# Side-chain substitutions in a minibinder against a Rhodobacterales esterase

The binder covered a surface of the target, an esterase from Rhodobacterales, formed mostly by loops bearing aromatic, small and charged residues. One helix of the 64-residue minibinder lay across these loops, with a strand alongside. All structures and binding outcomes described here were computed, not measured.

Target sequence: MIPVLYIHGAGAAPEDPPLADLRRRLGAQYHVLAPELGPPDPATWTARLKPRLGGIDRCTILIGHSLGASHLLRCLAELGPAAVPRALVGLAAPFWGAPEWSVEGFELPRYAPDALAHLPIRLFHACDDQTVPVGHLGMWQEALPAARTYRLDGGGHTFRDNLAPVVMAIAEL

Starting binder sequence: MRLRRRDGVLILEAEYPKDNPLARLVAADALGRVAAEAPRDARVRLRRQEEPDRVTLTLRIEEP

Each candidate was made from the current lead, initially the starting design, and compared with it. Residues belong to the binder unless marked as the target's.

## 1. P21W and A28T

The predicted effect of P21W with A28T was strongly negative. Both sites lay on the binding helix, where P21 had packed against target W96 and W101, and A28 against target T131. The candidate could not be placed reliably. Either larger side chain may have crowded the interface.

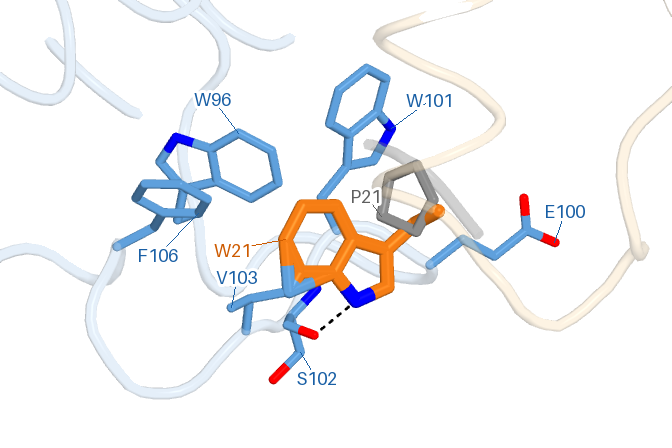
P21W near target W96 and W101, with the old side chain gray, the new one orange and target residues blue. These views use one predicted model apiece and draw its polar contacts as dashes; the text goes by what most predictions agree on, which may be fewer bonds.

## 2. P21S and A36L

Combining P21S and A36L ranked far lower. Serine replaced the nonpolar ring that had met the two target tryptophans, while leucine added bulk where A36 had rested on target P17. The binding mode became uncertain, and neither substitution could be singled out.

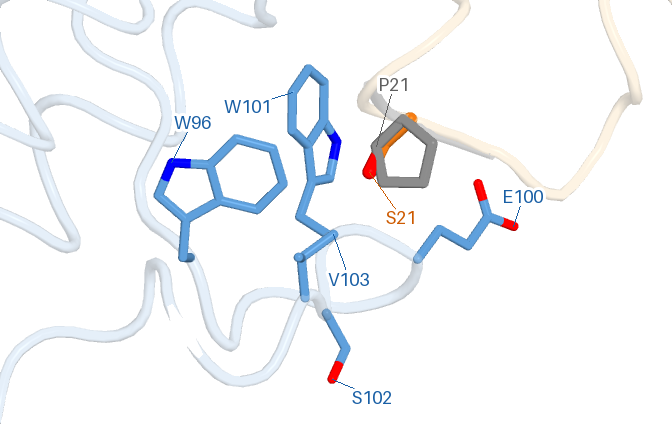
P21S beside target W96, W101 and V103.

## 3. A28G and V44I

A28G with V44I was expected to enhance affinity, and this candidate became the current lead. Glycine gave up most of the packing on target T131. On the strand, the longer I44 packed against target R160, which valine had only grazed, and L46 gained contact with target Q130. Removing a methyl group from the helix may have let the strand settle closer.

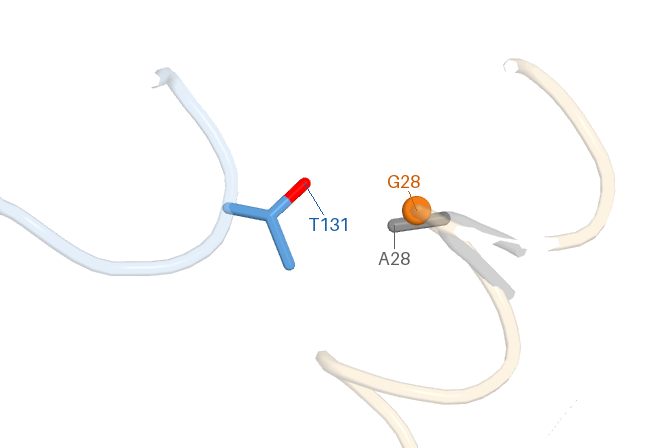
A28G next to target T131.

## 4. P21D and L25T

P21D and L25T together were predicted to diminish binding sharply. Both original residues had packed on target W96 and W101, with L25 also reaching target A10. No dependable pose emerged, plausibly because a charge and a short polar side chain suited this hydrophobic patch poorly.

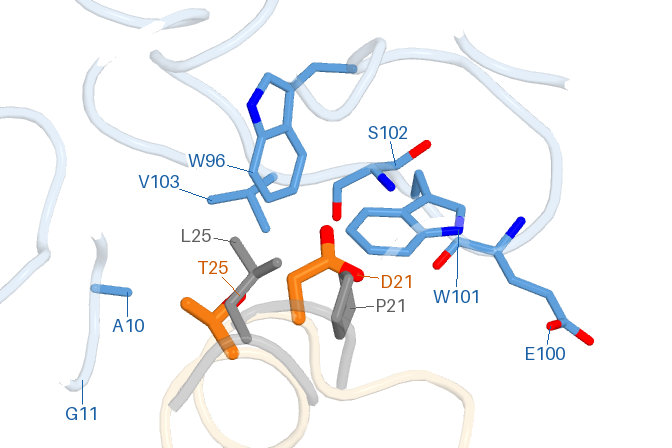
L25T and P21D, laid onto the earlier design's pose, near target A10, W96 and W101.

## 5. L25A and D29E

The candidate carrying L25A and D29E was far inferior by the score. Alanine no longer reached the target tryptophans. D29 had hydrogen-bonded to target H157 and the backbone of target A10 and G11; the longer E29 bonded to target H65, S66 and H157 instead. R33 also lost its bond to target G11. The new polar contacts apparently could not offset these losses.

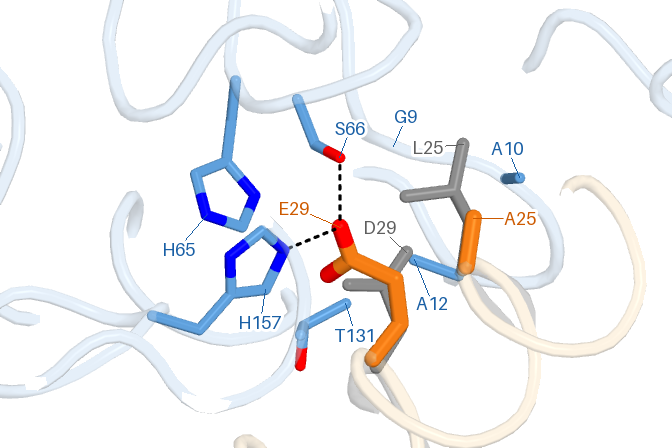
D29E and L25A with target A10, H65, S66 and H157.

## 6. R24L and R48K

R24L with R48K ranked lower. Leucine preserved the helix's packing on target W101 and T131 but could not make arginine's hydrogen bond to the target T131 backbone, and L25 lost contact with target A10. These losses may have outweighed a new bond from the K48 backbone to target Q130 and packing of K18 on target E100.

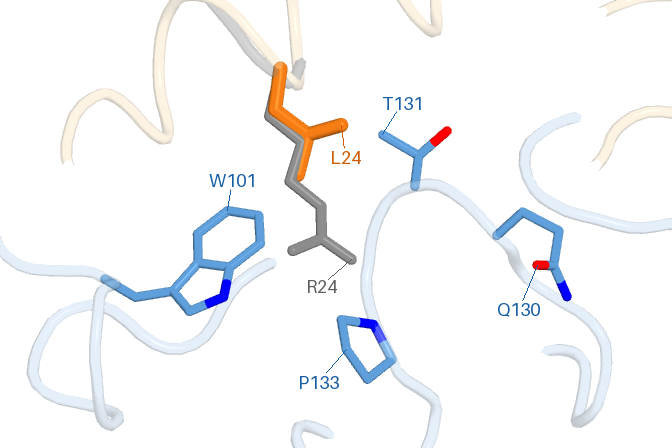
R24L beside target W101 and T131.

## 7. K18R and R24Y

Introducing K18R and R24Y was expected to reduce affinity. In the loop before the helix, R18 formed a salt bridge with target E100, which lysine had scarcely reached. Y24 stayed against target W101 but lost both packing and hydrogen bonding to target T131. I44 also left target R160, although the R48 backbone gained a bond to target Q130.

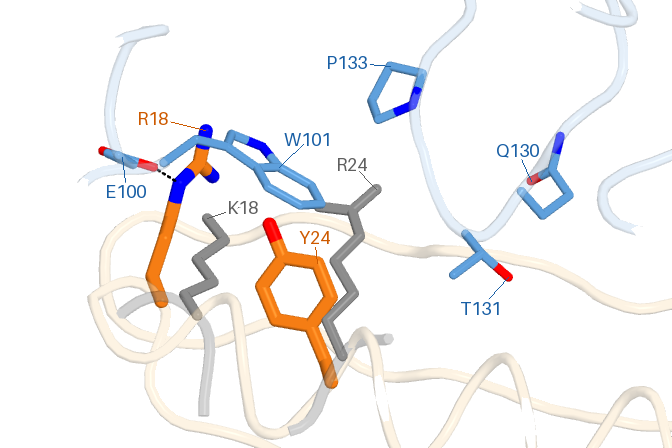
R24Y and K18R near target E100, W101 and T131.

## 8. K18M and L22M

For K18M with L22M, the predicted effect was negative. M18, like lysine, hardly met target E100. On the helix, M22 extended leucine's contact with target P40 to target W96, V103 and F106, so the added packing did not explain the result. One possible cost was that D19 now lay near the like-charged target E100.

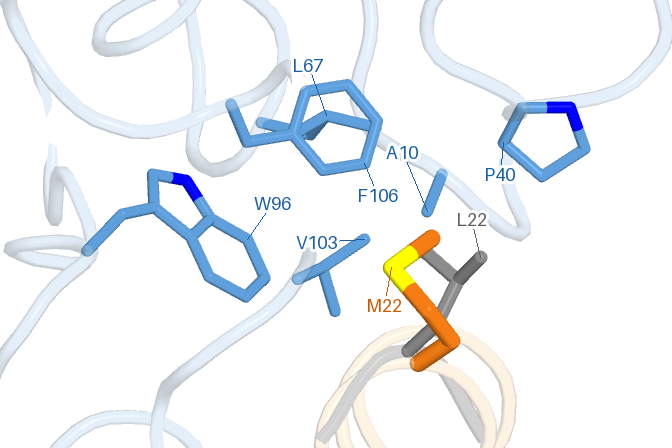
L22M among target P40, W96, V103 and F106.

## 9. A35L and I44L

A35L with I44L left predicted affinity essentially unchanged, and the current lead was kept. L35 on the helix packed against target R160 and bonded to it through its own backbone, while L44 largely withdrew from that residue. One contact seemed to replace the other. L22 also lost its packing on target P40.

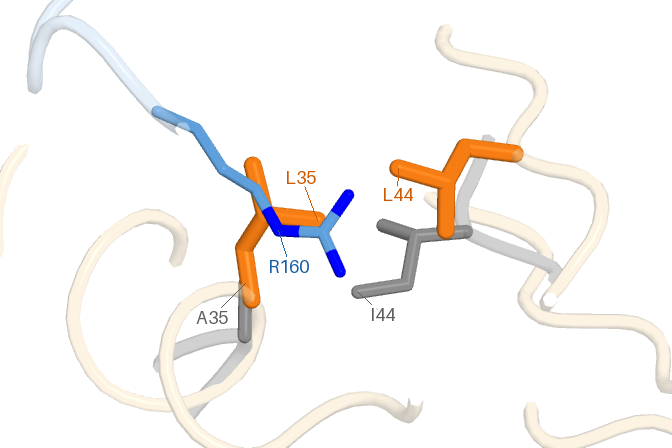
A35L and I44L around target R160.

## 10. K18R and R24D

Pairing K18R with R24D was predicted to diminish binding. R18 again formed a salt bridge with target E100, but D19 also came near that acid. The short D24 lost target W101 and the hydrogen bond to target T131, which probably cost more than the bridge returned.

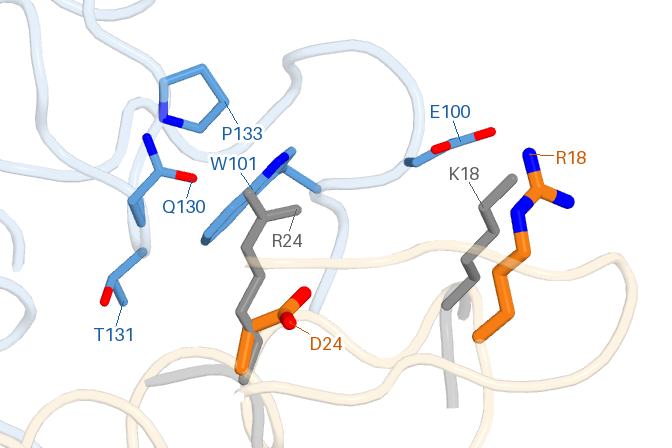
R24D and K18R with target E100, W101 and T131.

## 11. L22I, V26E, D29I and L46D

The combination of L22I, V26E, D29I and L46D ranked higher and became the current lead. I22 added target W96 and F106 to its contact with target P40. E26 kept valine's packing on target A10 but lost target G11, and I29 gave up aspartate's hydrogen bonds, packing only on target A12.

On the strand, D46 stayed against target Q130 and gained a salt bridge with target R160. R24 also paired with target E100, and R48 packed on target Q130, while L25 lost target A10. Broader hydrophobic packing and complementary charges may have contributed, but no substitution was isolated.

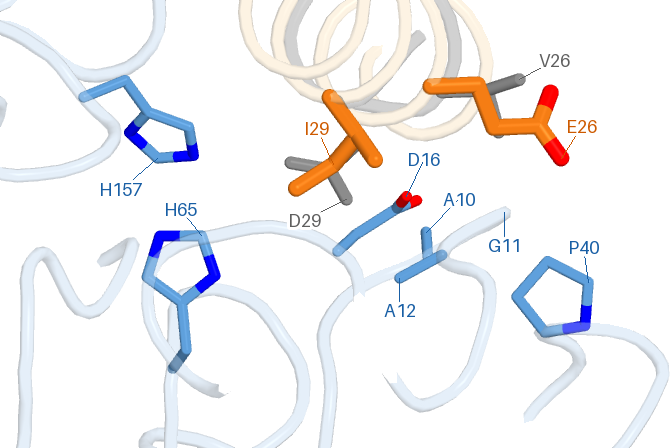
D29I and V26E near target A10, G11, A12 and H157.

## 12. K18R, L25I, G28N and R48E

K18R, L25I, G28N and R48E together were expected to reduce affinity greatly. R18 made no lasting contact. The branched I25 reached target A10 and T131 and kept target W101, but lost target W96. N28 hydrogen-bonded to target T131, yet both E48 and R24 lacked the former salt bridges to target E100. Poorer aromatic packing and lost charge pairing were plausible causes.

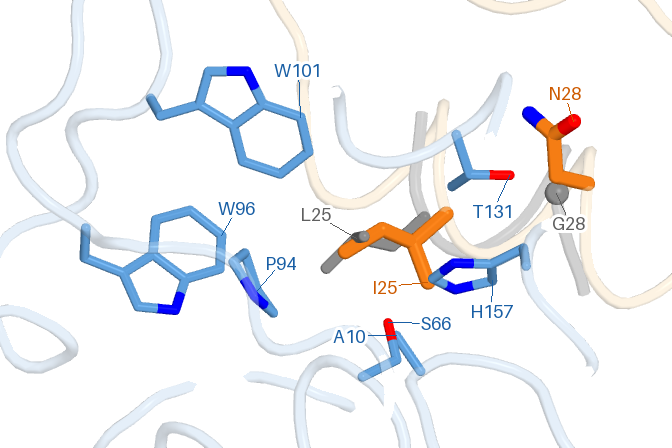
L25I and G28N with target W96, W101 and T131.

## 13. P21A, I22Q, R24E and R48Q

With P21A, I22Q, R24E and R48Q, the candidate ranked much lower. P21 and I22 had covered the target's aromatic patch, and both arginines had formed salt bridges with target E100. The prediction settled on no reliable arrangement, consistent with weakening hydrophobic and electrostatic contacts at once.

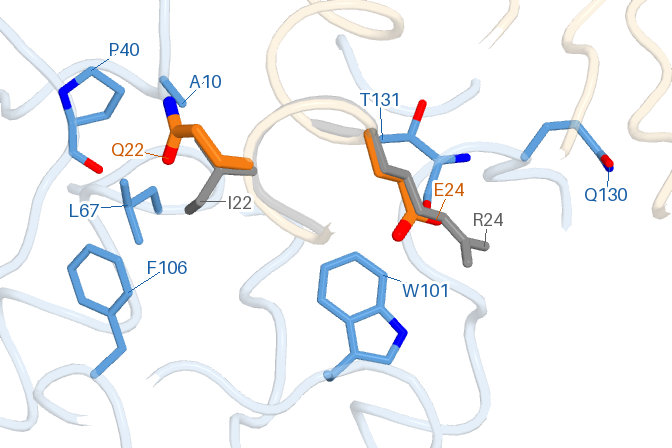
R24E and I22Q, laid onto the earlier design's pose, near target P40, W101, F106 and T131.

## 14. E26W, R33D, A36I and E50R

The set E26W, R33D, A36I and E50R was markedly inferior by the score, and its placement was uncertain. R33 had bonded to the target G11 backbone and paired with target D16, where aspartate would be expected to repel. W26 and I36 added bulk at sites facing target A10 and P17. Any benefit from reversing the charge of E50, near target E100, went unseen.

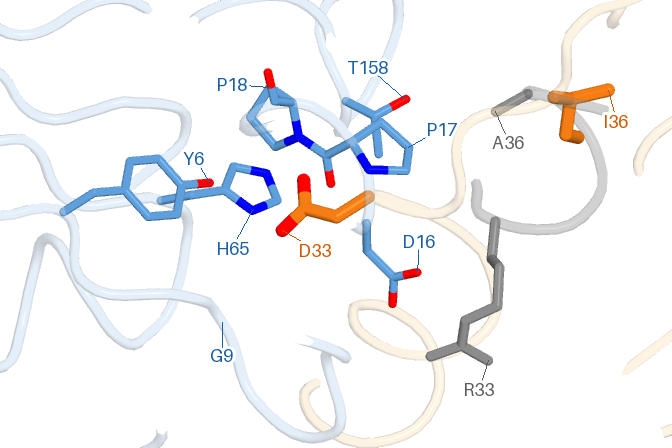
R33D and A36I, laid onto the earlier design's pose, near target D16 and P17.

## 15. G8N and R24I

G8N with R24I was predicted to boost binding, making this the current lead. Loop position 8 had no steady contact before or after. I24 only brushed target T131, surrendering arginine's hydrogen bond, salt bridge and packing. However, R48 gained hydrogen bonds with target Q130 and the backbone of target T131. It may have taken over the role of R24, which would help explain why replacements at position 24 had fared worse in an earlier lead.

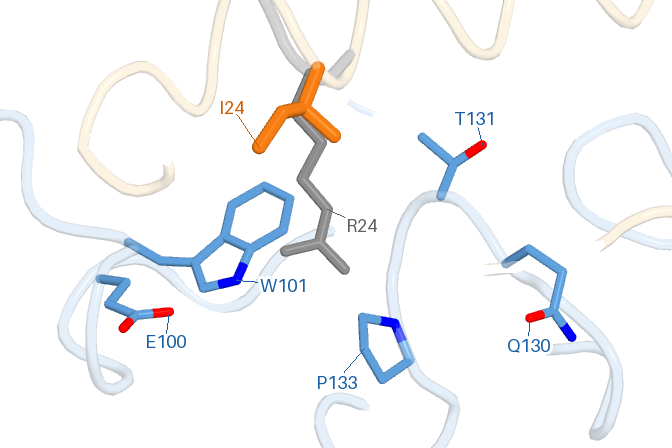
R24I beside target Q130 and T131.

## 16. K18R and E50D

K18R with E50D ranked about level with the current lead, which was retained. K18 already formed a salt bridge with target E100, and arginine reproduced it. The shorter D50 on the strand no longer approached that acid, without evident benefit.

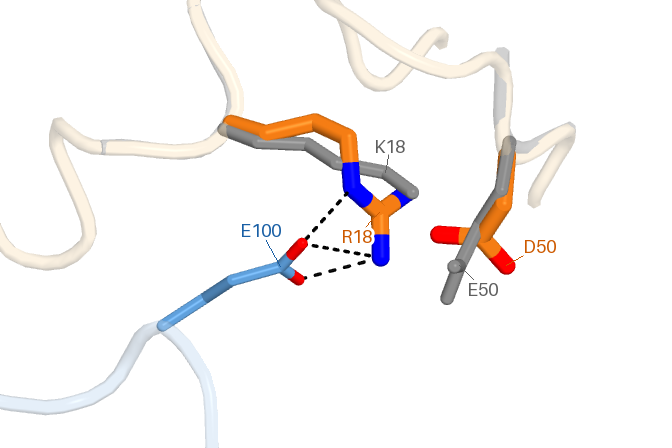
K18R and E50D with target E100.

## 17. L25E, G32A, A35F and D46N

The predicted effect of L25E, G32A, A35F and D46N was severely negative, with no trustworthy pose. Glutamate put a charge where leucine had met target W96 and W101, a likely liability. A32 and F35 enlarged residues lying close to target P17, T158 and R160, while N46 neutralized the acid beside target Q130.

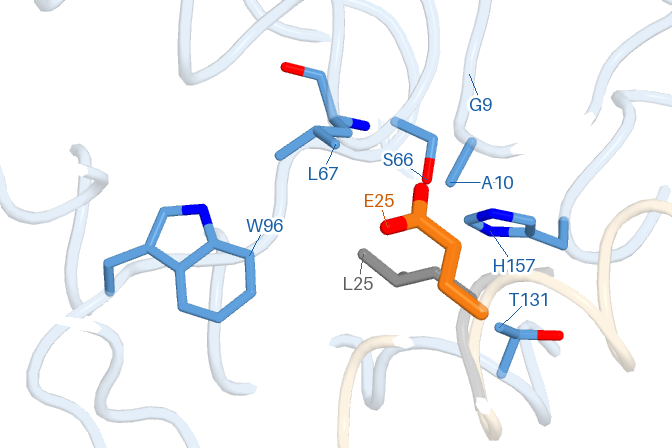
L25E, laid onto the earlier design's pose, near target A10, L67 and W96.

## 18. P21Y and R40K

P21Y with R40K ranked far lower. Y21 kept target W101 but met target T131 in place of target W96. Packing was also lost between K18 and target E100, I22 and target W96, and R48 and target P133. Since loop position 40 made no steady contact in either form, the bulky tyrosine was the likelier cause.

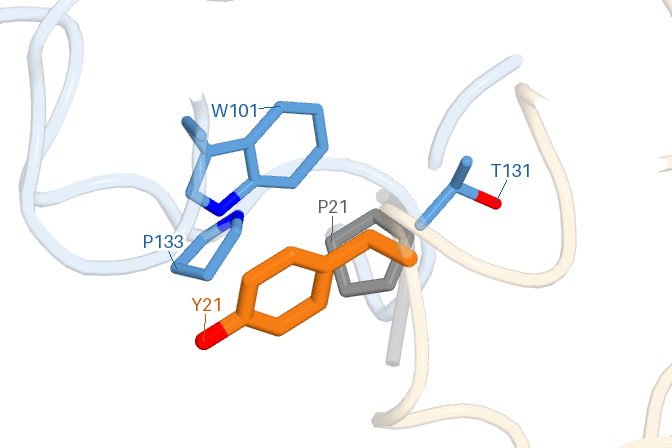
P21Y near target W101, T131 and P133, with the old binder laid onto the new pose.

## The selected design

Candidate 15 was the best overall, ranking far above the start with a confidently predicted interface. It carried G8N, L22I, R24I, V26E, A28G, D29I, V44I and L46D.

Final binder sequence: MRLRRRDNVLILEAEYPKDNPIAILEAGIALGRVAAEAPRDARIRDRRQEEPDRVTLTLRIEEP

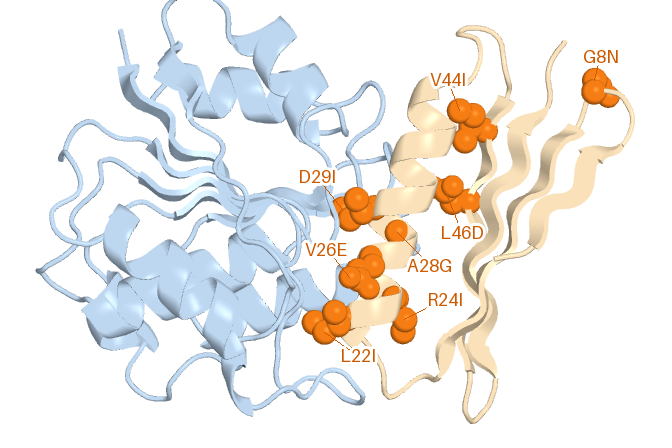
The whole final complex, with the target pale blue, the binder pale orange and side chains differing from the start as orange spheres.

## What the predictions favor

The predictions favored a closely fitted hydrophobic anchor: P21 and L25 on target W96 and W101, with I22 on target P40, W96 and F106. Every candidate altering position 21 or 25 ranked far lower, although each also carried other substitutions. Further along the helix, the favored design had glycine at 28, E26 and I29 against target A10 and A12, and a small A36 on target P17.

Around this anchor, the predictions favored a basic residue at 18 for target E100, R33 for target D16, I44 against target R160, D46 against target Q130, and R48 bonding to target Q130 and T131. R24 appeared dispensable when R48 supplied those bonds.

The changes to avoid, on this computed evidence, were shrinking, enlarging or polarizing positions 21 and 25, and placing acids at 24, 33 or 48, near the target's own. Extra salt bridges or packing did not by themselves ensure a higher rank.